Scientist: The target is a bacterial Imm33 domain-containing immunity protein: MSTKSFKIAAENIKPLAPGRGACVATDMITVQGLPVRFMYREAPRDANDSGWAFFSGEETDDYVDDAKNLGVYDVNTIANYDPSIVDYLDAPVGSAFEKPAGNKKFVIAEED

The starting binder is a nanobody, numbered sequentially rather than by an antibody scheme: EVQLLESGGGEVQPGGSLRLSCAASGFTSSSYIMSWYRQAPGKQREWVSVIVEDGVIYYAESVKGRFTISRDNAKNTLYLQMSSLRAEDTAVYYCTSSNFRGIGRSGFKAYWGQGTLVTVKP

A model of the two together, with the target as the first chain:
Amino acid sequence: MSTKSFKIAAENIKPLAPGRGACVATDMITVQGLPVRFMYREAPRDANDSGWAFFSGEETDDYVDDAKNLGVYDVNTIANYDPSIVDYLDAPVGSAFEKPAGNKKFVIAEED
Amino acid sequence: EVQLLESGGGEVQPGGSLRLSCAASGFTSSSYIMSWYRQAPGKQREWVSVIVEDGVIYYAESVKGRFTISRDNAKNTLYLQMSSLRAEDTAVYYCTSSNFRGIGRSGFKAYWGQGTLVTVKP
């Protein structure tokens, strides 16, 4: 049995973004229930990997370096946790998006 | 120092062609994901085309069949060949590079050029 207490039970997951493969997300989304505020798409590792990674934006480097704080999910599962990602899922490898503070919409992430 | 310098923009009639260039310095472009984006006046910046490190290529649906991305590794230069140009292709075109070295926000790096203007006359 998983030791994590997921906010959405597997039987309650709906097909919002089905058939898009696997992704990475932190426990801040799936266990703590925080919205996605940063996401990027890197090169897929295999045919089942979408390349997407999703973050709350509150993670420190130490937090994400600890593999226990991360999980592998269907992209559809993370879309159930935060439906605002759905319109961005066709973006190509190399894409990154973030929500500015107080904003409901993603913008292209730029490094300053 | 990383630099991306776009050139090749200009004014063109509908149905015409242009080739954009992006000279990269300060890094080996074949080790990065290289992309073209564009931004029309008053609109959000949108992706146009991407070439991944291993050579896999993506196009936005609106440009598929008309635009071709390519890279010349010897010259460290990215190209966008644009054909069958339309008024809606008028935009500033940006060259960008990105890579992912680690997990999370601090692992993401992106660089952007200053852009080159493409105007398709009505």

How does it sit?

Colleague: The structures and binding effects are all computed, not measured, and may be mistaken. In CDR3, Phe100, Ile103 and Phe108 cover a patch including the target's Phe38, Tyr40 and Phe55, while Gly104, Arg105 and Ser106 add polar contacts. CDR1, CDR2 and framework Trp47 meet the target's Pro92 to Gly94 stretch, and other framework residues surround its Ile108.

Scientist: Binder Val56, in CDR2, makes no steady target contact. Would binding be better or worse after V56I?

Colleague: Neither, it is predicted to be similar. Ile56 has no steady contact either, and although binder Arg105 gains a salt bridge to target Glu111, the start remains the current lead.

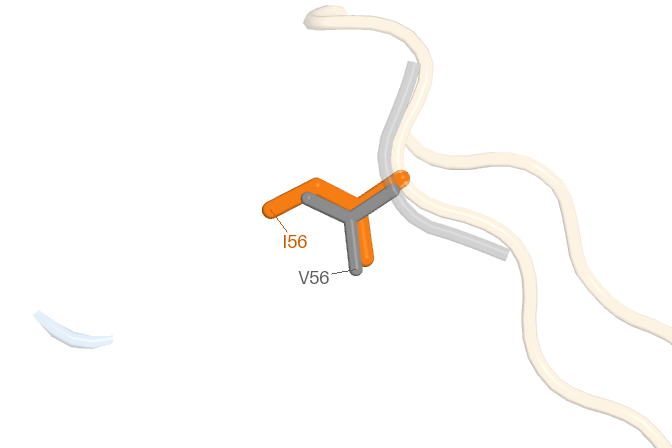
V56I, with the old side chain gray and the new orange; target residues, otherwise blue, are too distant to appear. The close-ups each come from a single predicted structure, whose polar contacts are dashed; the discussion ignores those that don't recur across predictions.

Scientist: Binder Phe108 rests on target Phe38 and Ala96. Does F108W disrupt association?

Colleague: No, predicted association improves, making this the current lead. Trp108 keeps those contacts and adds target Tyr40, Ala109, Glu110 and Glu111, while binder Arg105 pairs with target Asp112. The larger ring probably fills spare space.

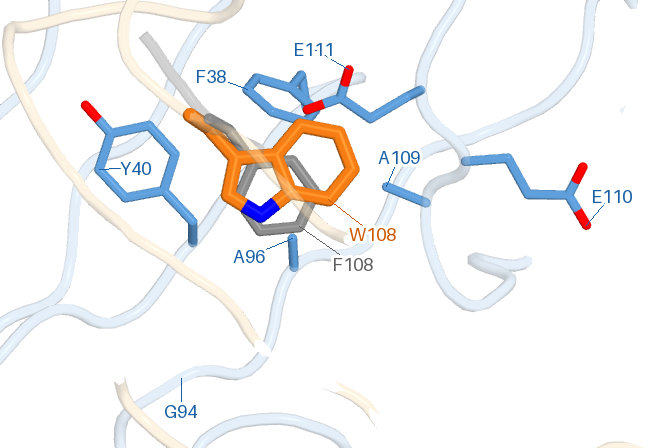
F108W beside target Phe38, Tyr40 and Ala96.

Scientist: Binder Asp54, in CDR2, has no lasting contact. Is the D54N mutant stronger or weaker than the current lead?

Colleague: About on par in the predictions, so Asp54 stays. Asn54 also sits clear of the target, which likely makes the charge unimportant.

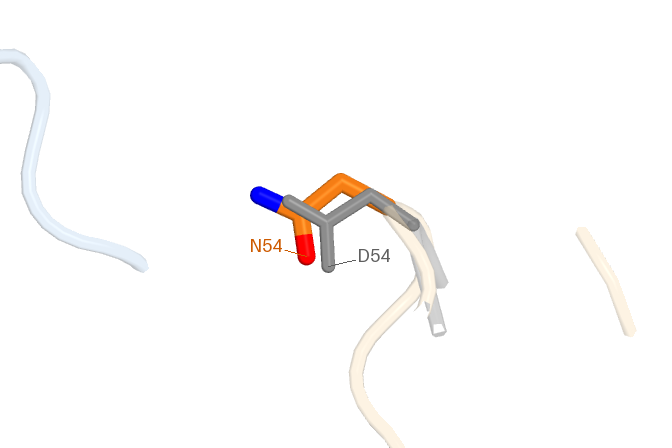
D54N, with no target residue near enough to draw.

Scientist: Binder Tyr58, in CDR2, lies against target Pro92 and Val93. What happens with Y58F?

Colleague: Predicted binding decreases. Phe58 loses steady contact with that loop, so the hydroxyl's reach or polarity may help seat the ring.

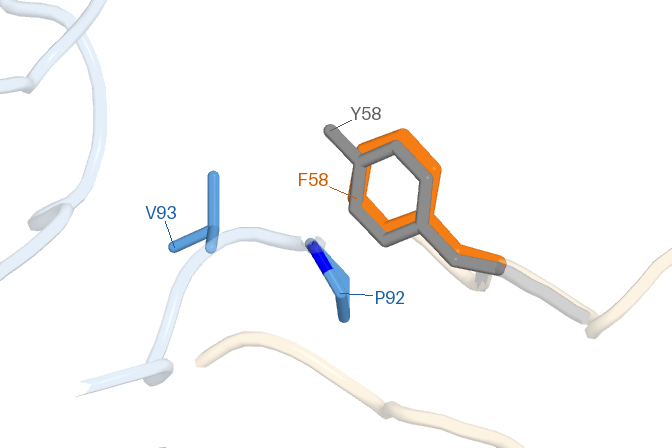
Y58F beside target Pro92 and Val93.

Scientist: Binder Val50 touches target Pro92, Phe100 touches target Tyr40, Glu42 and Gly94, and Trp108 fills its broad patch. Does V50L+F100W+W108I improve or spoil binding?

Colleague: It is expected to spoil it badly, and no reliable pose emerges. Losing the ring at 108 or crowding position 100 could contribute.

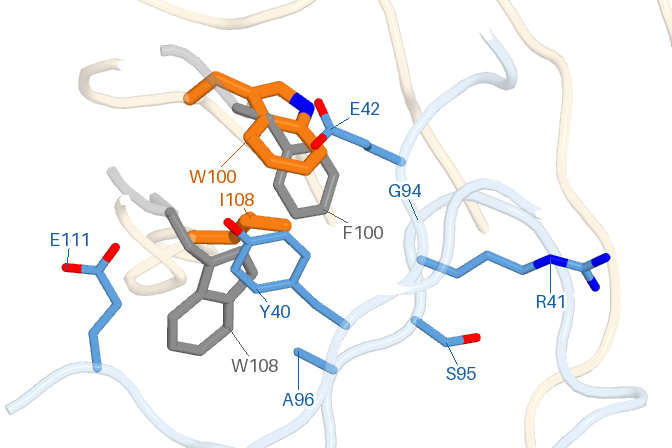
F100W+W108I overlaid on the earlier pose, near target Tyr40, Glu42 and Ala96.

Scientist: Binder Val52 contacts target Val93, and Gly104's backbone hydrogen-bonds to target Tyr40, which Phe100 also touches. Better or worse after V52L+F100M+G104R?

Colleague: Far worse, by prediction, with no dependable placement. Arginine may not fit where glycine approaches the target, but these mutations can't be separated.

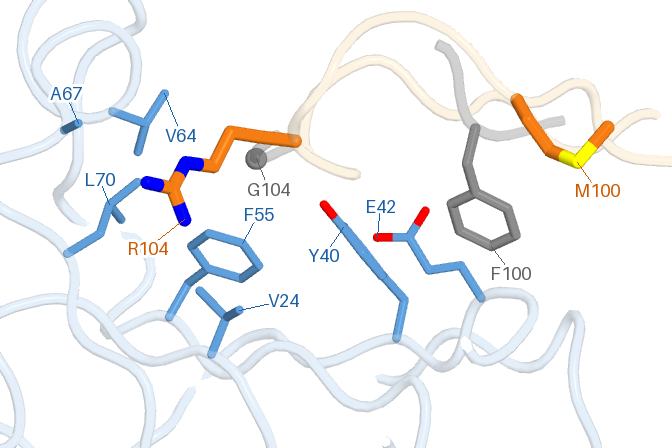
F100M+G104R overlaid on the earlier pose, near target Tyr40 and Phe55.

Scientist: Binder Ser98, in CDR3, hydrogen-bonds to target Gly94's backbone. Does V50T+S98G+G104E, which also alters partners of target Pro92 and Tyr40, disrupt association?

Colleague: Yes, modelled association is severely disrupted and the pose uncertain. One possible cause is glutamate's charge landing among the target's hydrophobic side chains.

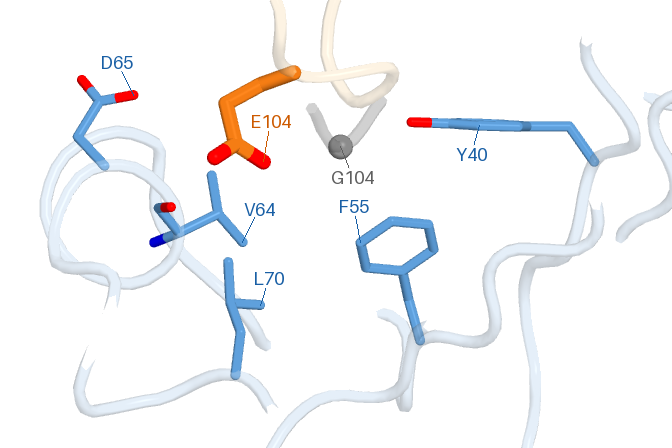
G104E overlaid on the earlier pose, near target Tyr40, Phe55 and Val64.

Scientist: F100I alone replaces the binder's ring on target Tyr40, Glu42 and Gly94. Stronger or weaker?

Colleague: Much weaker, as computed, with no trustworthy pose. Isoleucine is hydrophobic too, so phenylalanine's flat aromatic shape probably matters.

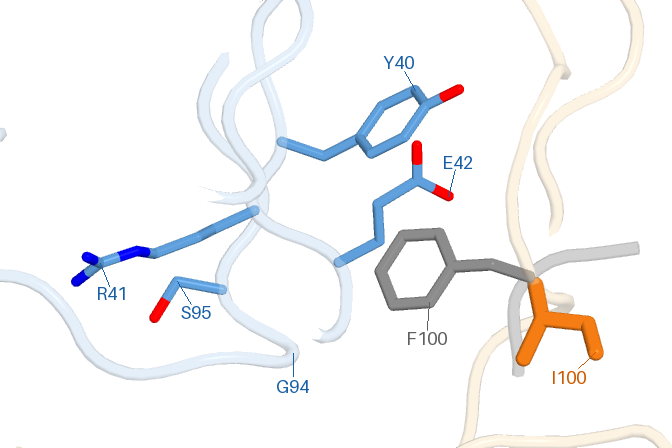
F100I beside target Tyr40, Glu42 and Gly94.

Scientist: Binder Gly102 grazes target Tyr40, Gly104 bonds to it, and Val50 meets target Pro92. Suppose I introduce V50F+G102L+G104W?

Colleague: Predicted binding falls sharply, and no clear complex forms. Every mutation adds bulk, and the glycines may be needed for CDR3's bend.

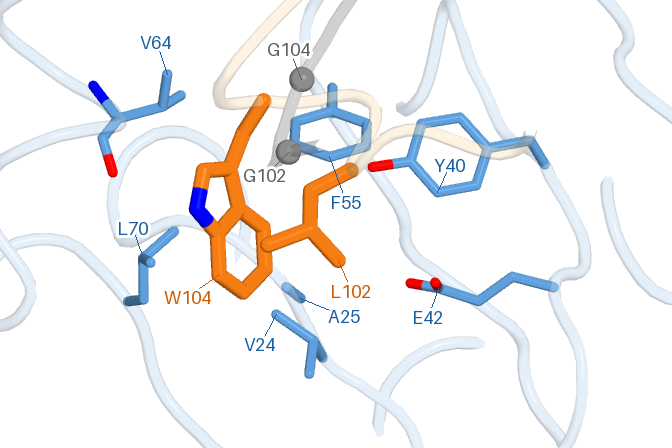
G102L+G104W overlaid on the earlier pose, near target Tyr40 and Phe55.

Scientist: Binder Trp108 spans from target Phe38 to Glu111. Does W108Y tend to improve or spoil binding?

Colleague: It tends to spoil predicted binding. Tyr108 retains only target Phe38 and Ala96. Binder Arg105 loses target Asp112, and binder Ala110 loses its backbone hydrogen bond to target Glu111. Like phenylalanine, tyrosine seems too small to cover the patch.

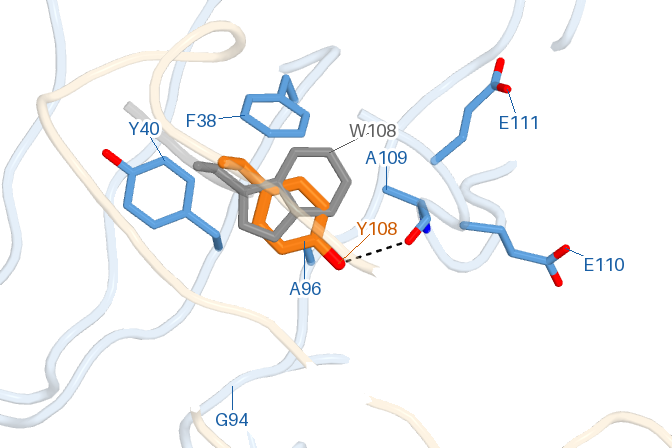
W108Y beside target Phe38, Ala96 and Glu111.

Scientist: Binder Ile33, in CDR1, touches target Val93 and Gly94, Phe100 sits on target Tyr40, and Ile103 on target Phe55 and Val64. Better or worse after I33V+F100T+I103N?

Colleague: Predicted to be far worse. Val33 only brushes Gly94, Thr100 keeps just Tyr40, and Asn103 takes over Gly104's backbone bond to it. Binder Val50 and Val52 also lose their contacts. Lost hydrophobic packing is the likely cost.

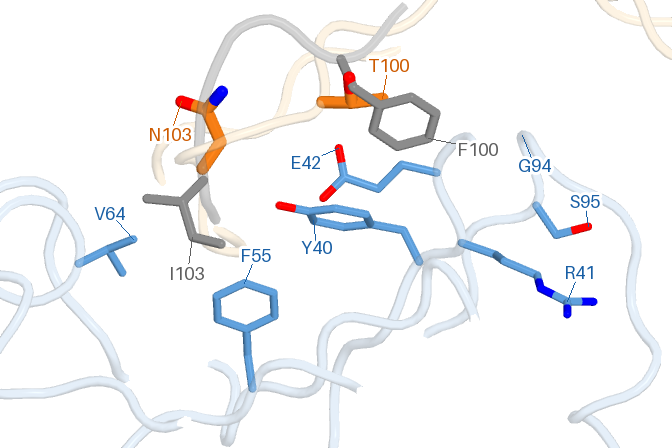
F100T+I103N beside target Tyr40, Phe55 and Val64.

Scientist: Binder Ser106 hydrogen-bonds to Asp61 on a target helix. Does S106H disrupt association?

Colleague: Yes, greatly, in the predictions. His106 keeps the bond and presses against Asp61, and binder Lys109 gains a salt bridge to target Glu111. However, binder Tyr58 loses target Val93, and binder Ala110 its bond to Glu111. The bulkier ring may shift the binder, though the contacts don't explain so large a drop.

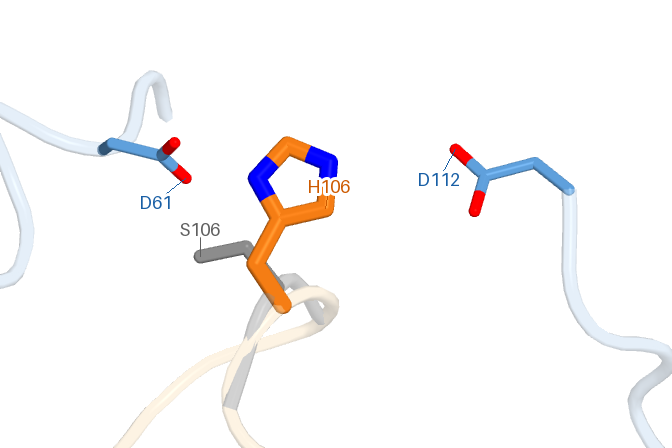
S106H beside target Asp61 and Asp112.

Scientist: Binder Arg105 lies on target Phe38, pairs with Glu98 and Asp112, and bonds to Glu110's backbone. Is the R105Y mutant stronger or weaker?

Colleague: It is modelled as far weaker, without a settled pose. Tyrosine cannot form those salt bridges, which probably anchor CDR3 to this acidic area.

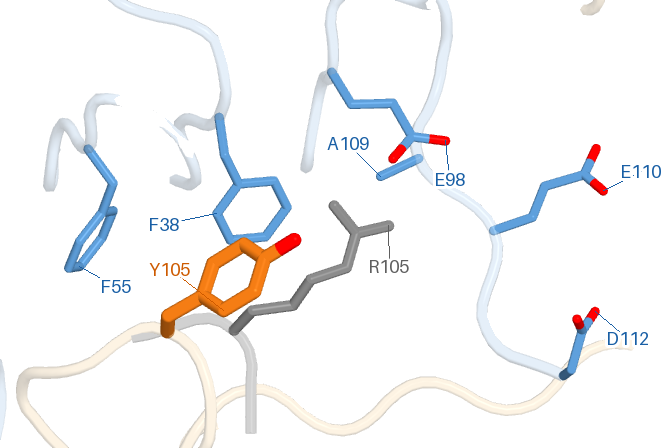
R105Y beside target Phe38, Glu98 and Asp112.

Scientist: Binder Tyr58, Gly104 and Ser106 engage target Pro92, Tyr40 and Asp61 respectively. What happens with Y58F+G104Y+S106G?

Colleague: Computed binding drops steeply, leaving no credible pose. Y58F is already unfavorable alone; crowding at 104 and losing serine's hydroxyl may compound it.

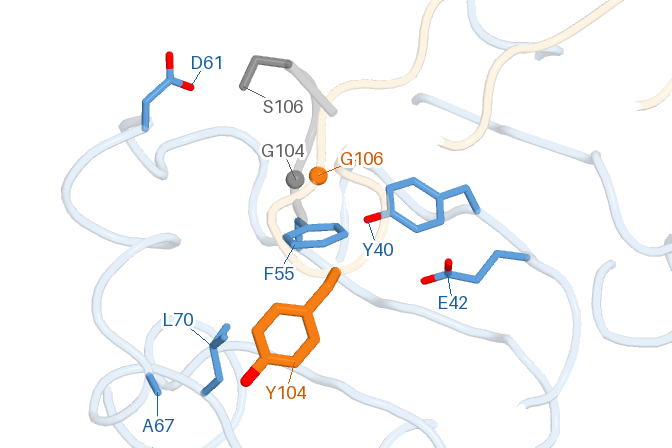
G104Y+S106G overlaid on the earlier pose, near target Tyr40, Phe55 and Asp61.

Scientist: Binder Lys109 skims target Glu111, while Val50 and Phe100 cover target Pro92 and Tyr40. Does V50L+F100N+K109T improve or spoil binding?

Colleague: It is predicted to spoil it severely, with no reliable contacts to read. Given F100I, losing that ring is a plausible contributor.

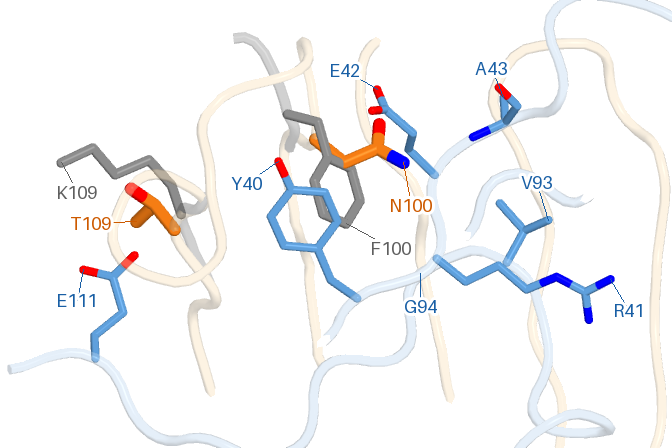
F100N+K109T overlaid on the earlier pose, near target Tyr40 and Glu111.

Scientist: Binder Ile33 meets target Val93, Arg105 pairs with target Glu98 and Asp112, and Ala110 bonds to target Glu111. Better or worse after I33M+R105E+A110H?

Colleague: Far worse is the prediction, and the pose is unresolved. Reversing the charge at 105 could repel those acids, though that mutation isn't isolated.

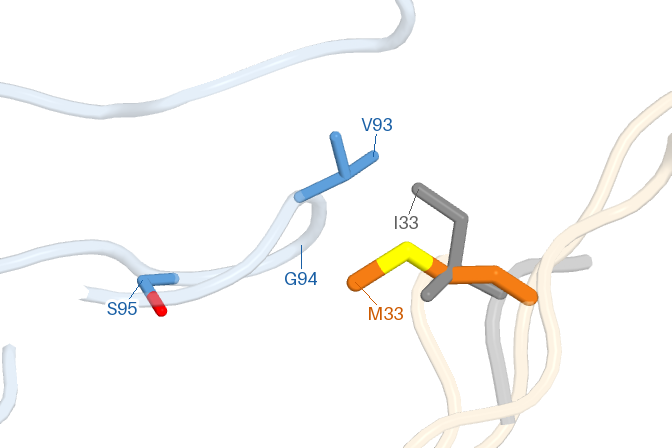
I33M overlaid on the earlier pose, near target Val93, Gly94 and Ser95.

Scientist: Binder Ser98 bonds to target Gly94's backbone. Does S98T disrupt association?

Colleague: No, it is expected to promote it, and Thr98 joins Trp108 in the current lead. Thr98 only grazes Gly94, without the hydrogen bond, while binder Arg45 regains a salt bridge to target Glu110. The local contacts don't explain the gain; threonine's branching might steady the base of CDR3.

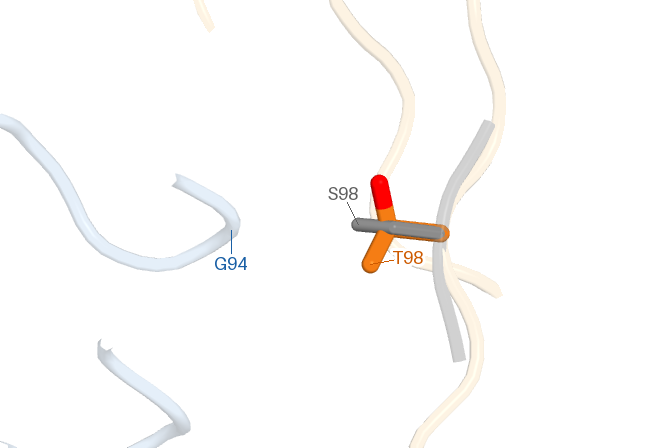
S98T beside target Gly94.

Scientist: Binder Ile103 nestles against target Phe55 and Val64. Is the I103V mutant stronger or weaker than the current lead?

Colleague: Weaker, as predicted. Val103 touches the same residues, but being a carbon smaller, probably fills the space less snugly.

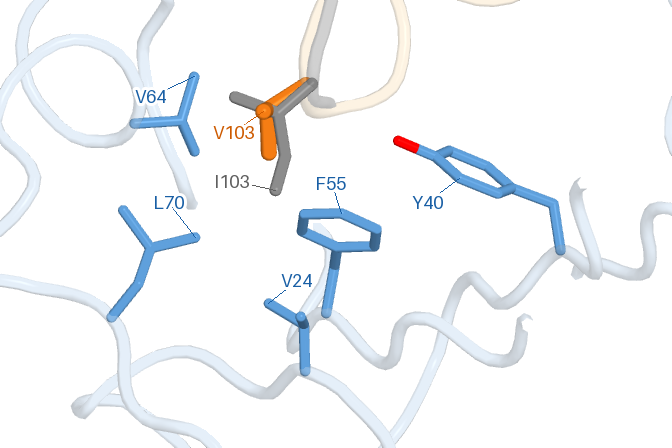
I103V beside target Phe55 and Val64.

Scientist: Binder Ser29 in CDR1 and Ile57 in CDR2 lack steady contacts, while Tyr58 covers target Pro92 and Val93. What happens with S29I+I57L+Y58W?

Colleague: Predicted binding increases, so this becomes the current lead. Ile29 and Leu57 stay off the interface, Trp58 keeps both loop contacts, and binder Thr98 settles against target Gly94. A broader ring may cover the loop better, but no single mutation can take the credit.

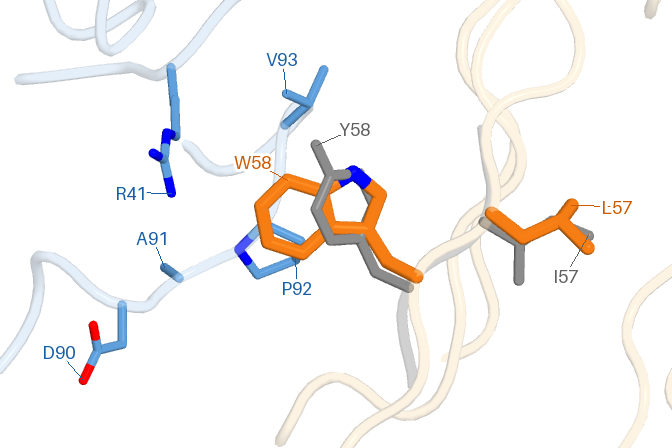
I57L+Y58W near target Pro92 and Val93.

Scientist: Which design is best overall?

Colleague: The one carrying S29I+I57L+Y58W+S98T+F108W, predicted to bind far better than the start, with a confidently modelled interface: EVQLLESGGGEVQPGGSLRLSCAASGFTISSYIMSWYRQAPGKQREWVSVIVEDGVLWYAESVKGRFTISRDNAKNTLYLQMSSLRAEDTAVYYCTSTNFRGIGRSGWKAYWGQGTLVTVKP

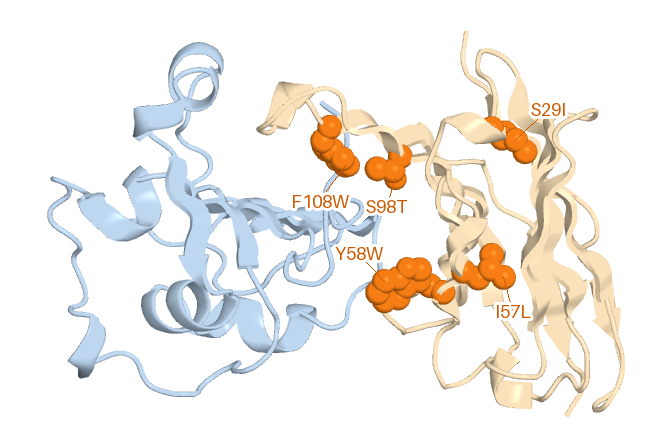
The final complex, target pale blue and binder pale orange, with side chains that differ from the start as orange spheres.

Scientist: What does this target want from a binder?

Colleague: The predictions favor a CDR3 fitted closely to the target's Phe38, Tyr40 and Phe55, with tryptophan at binder position 108, phenylalanine at 100 and isoleucine at 103. They also favor arginine at 105 for the target's acids, a small serine at 106 for its Asp61, and threonine at 98. The target's Pro92 to Gly94 stretch suits tyrosine or tryptophan at binder position 58, alongside hydrophobic Ile33, Trp47, Val50 and Val52. Framework Tyr37, Arg45 and Trp112 cover target Ile108.

They argue against shrinking 103 or 108, replacing Phe100, removing the charge at 105 or putting histidine at 106. Gly104 looks worth keeping, though it changes only alongside other mutations. Conservative swaps at 54 and 56, off the interface, make little predicted difference.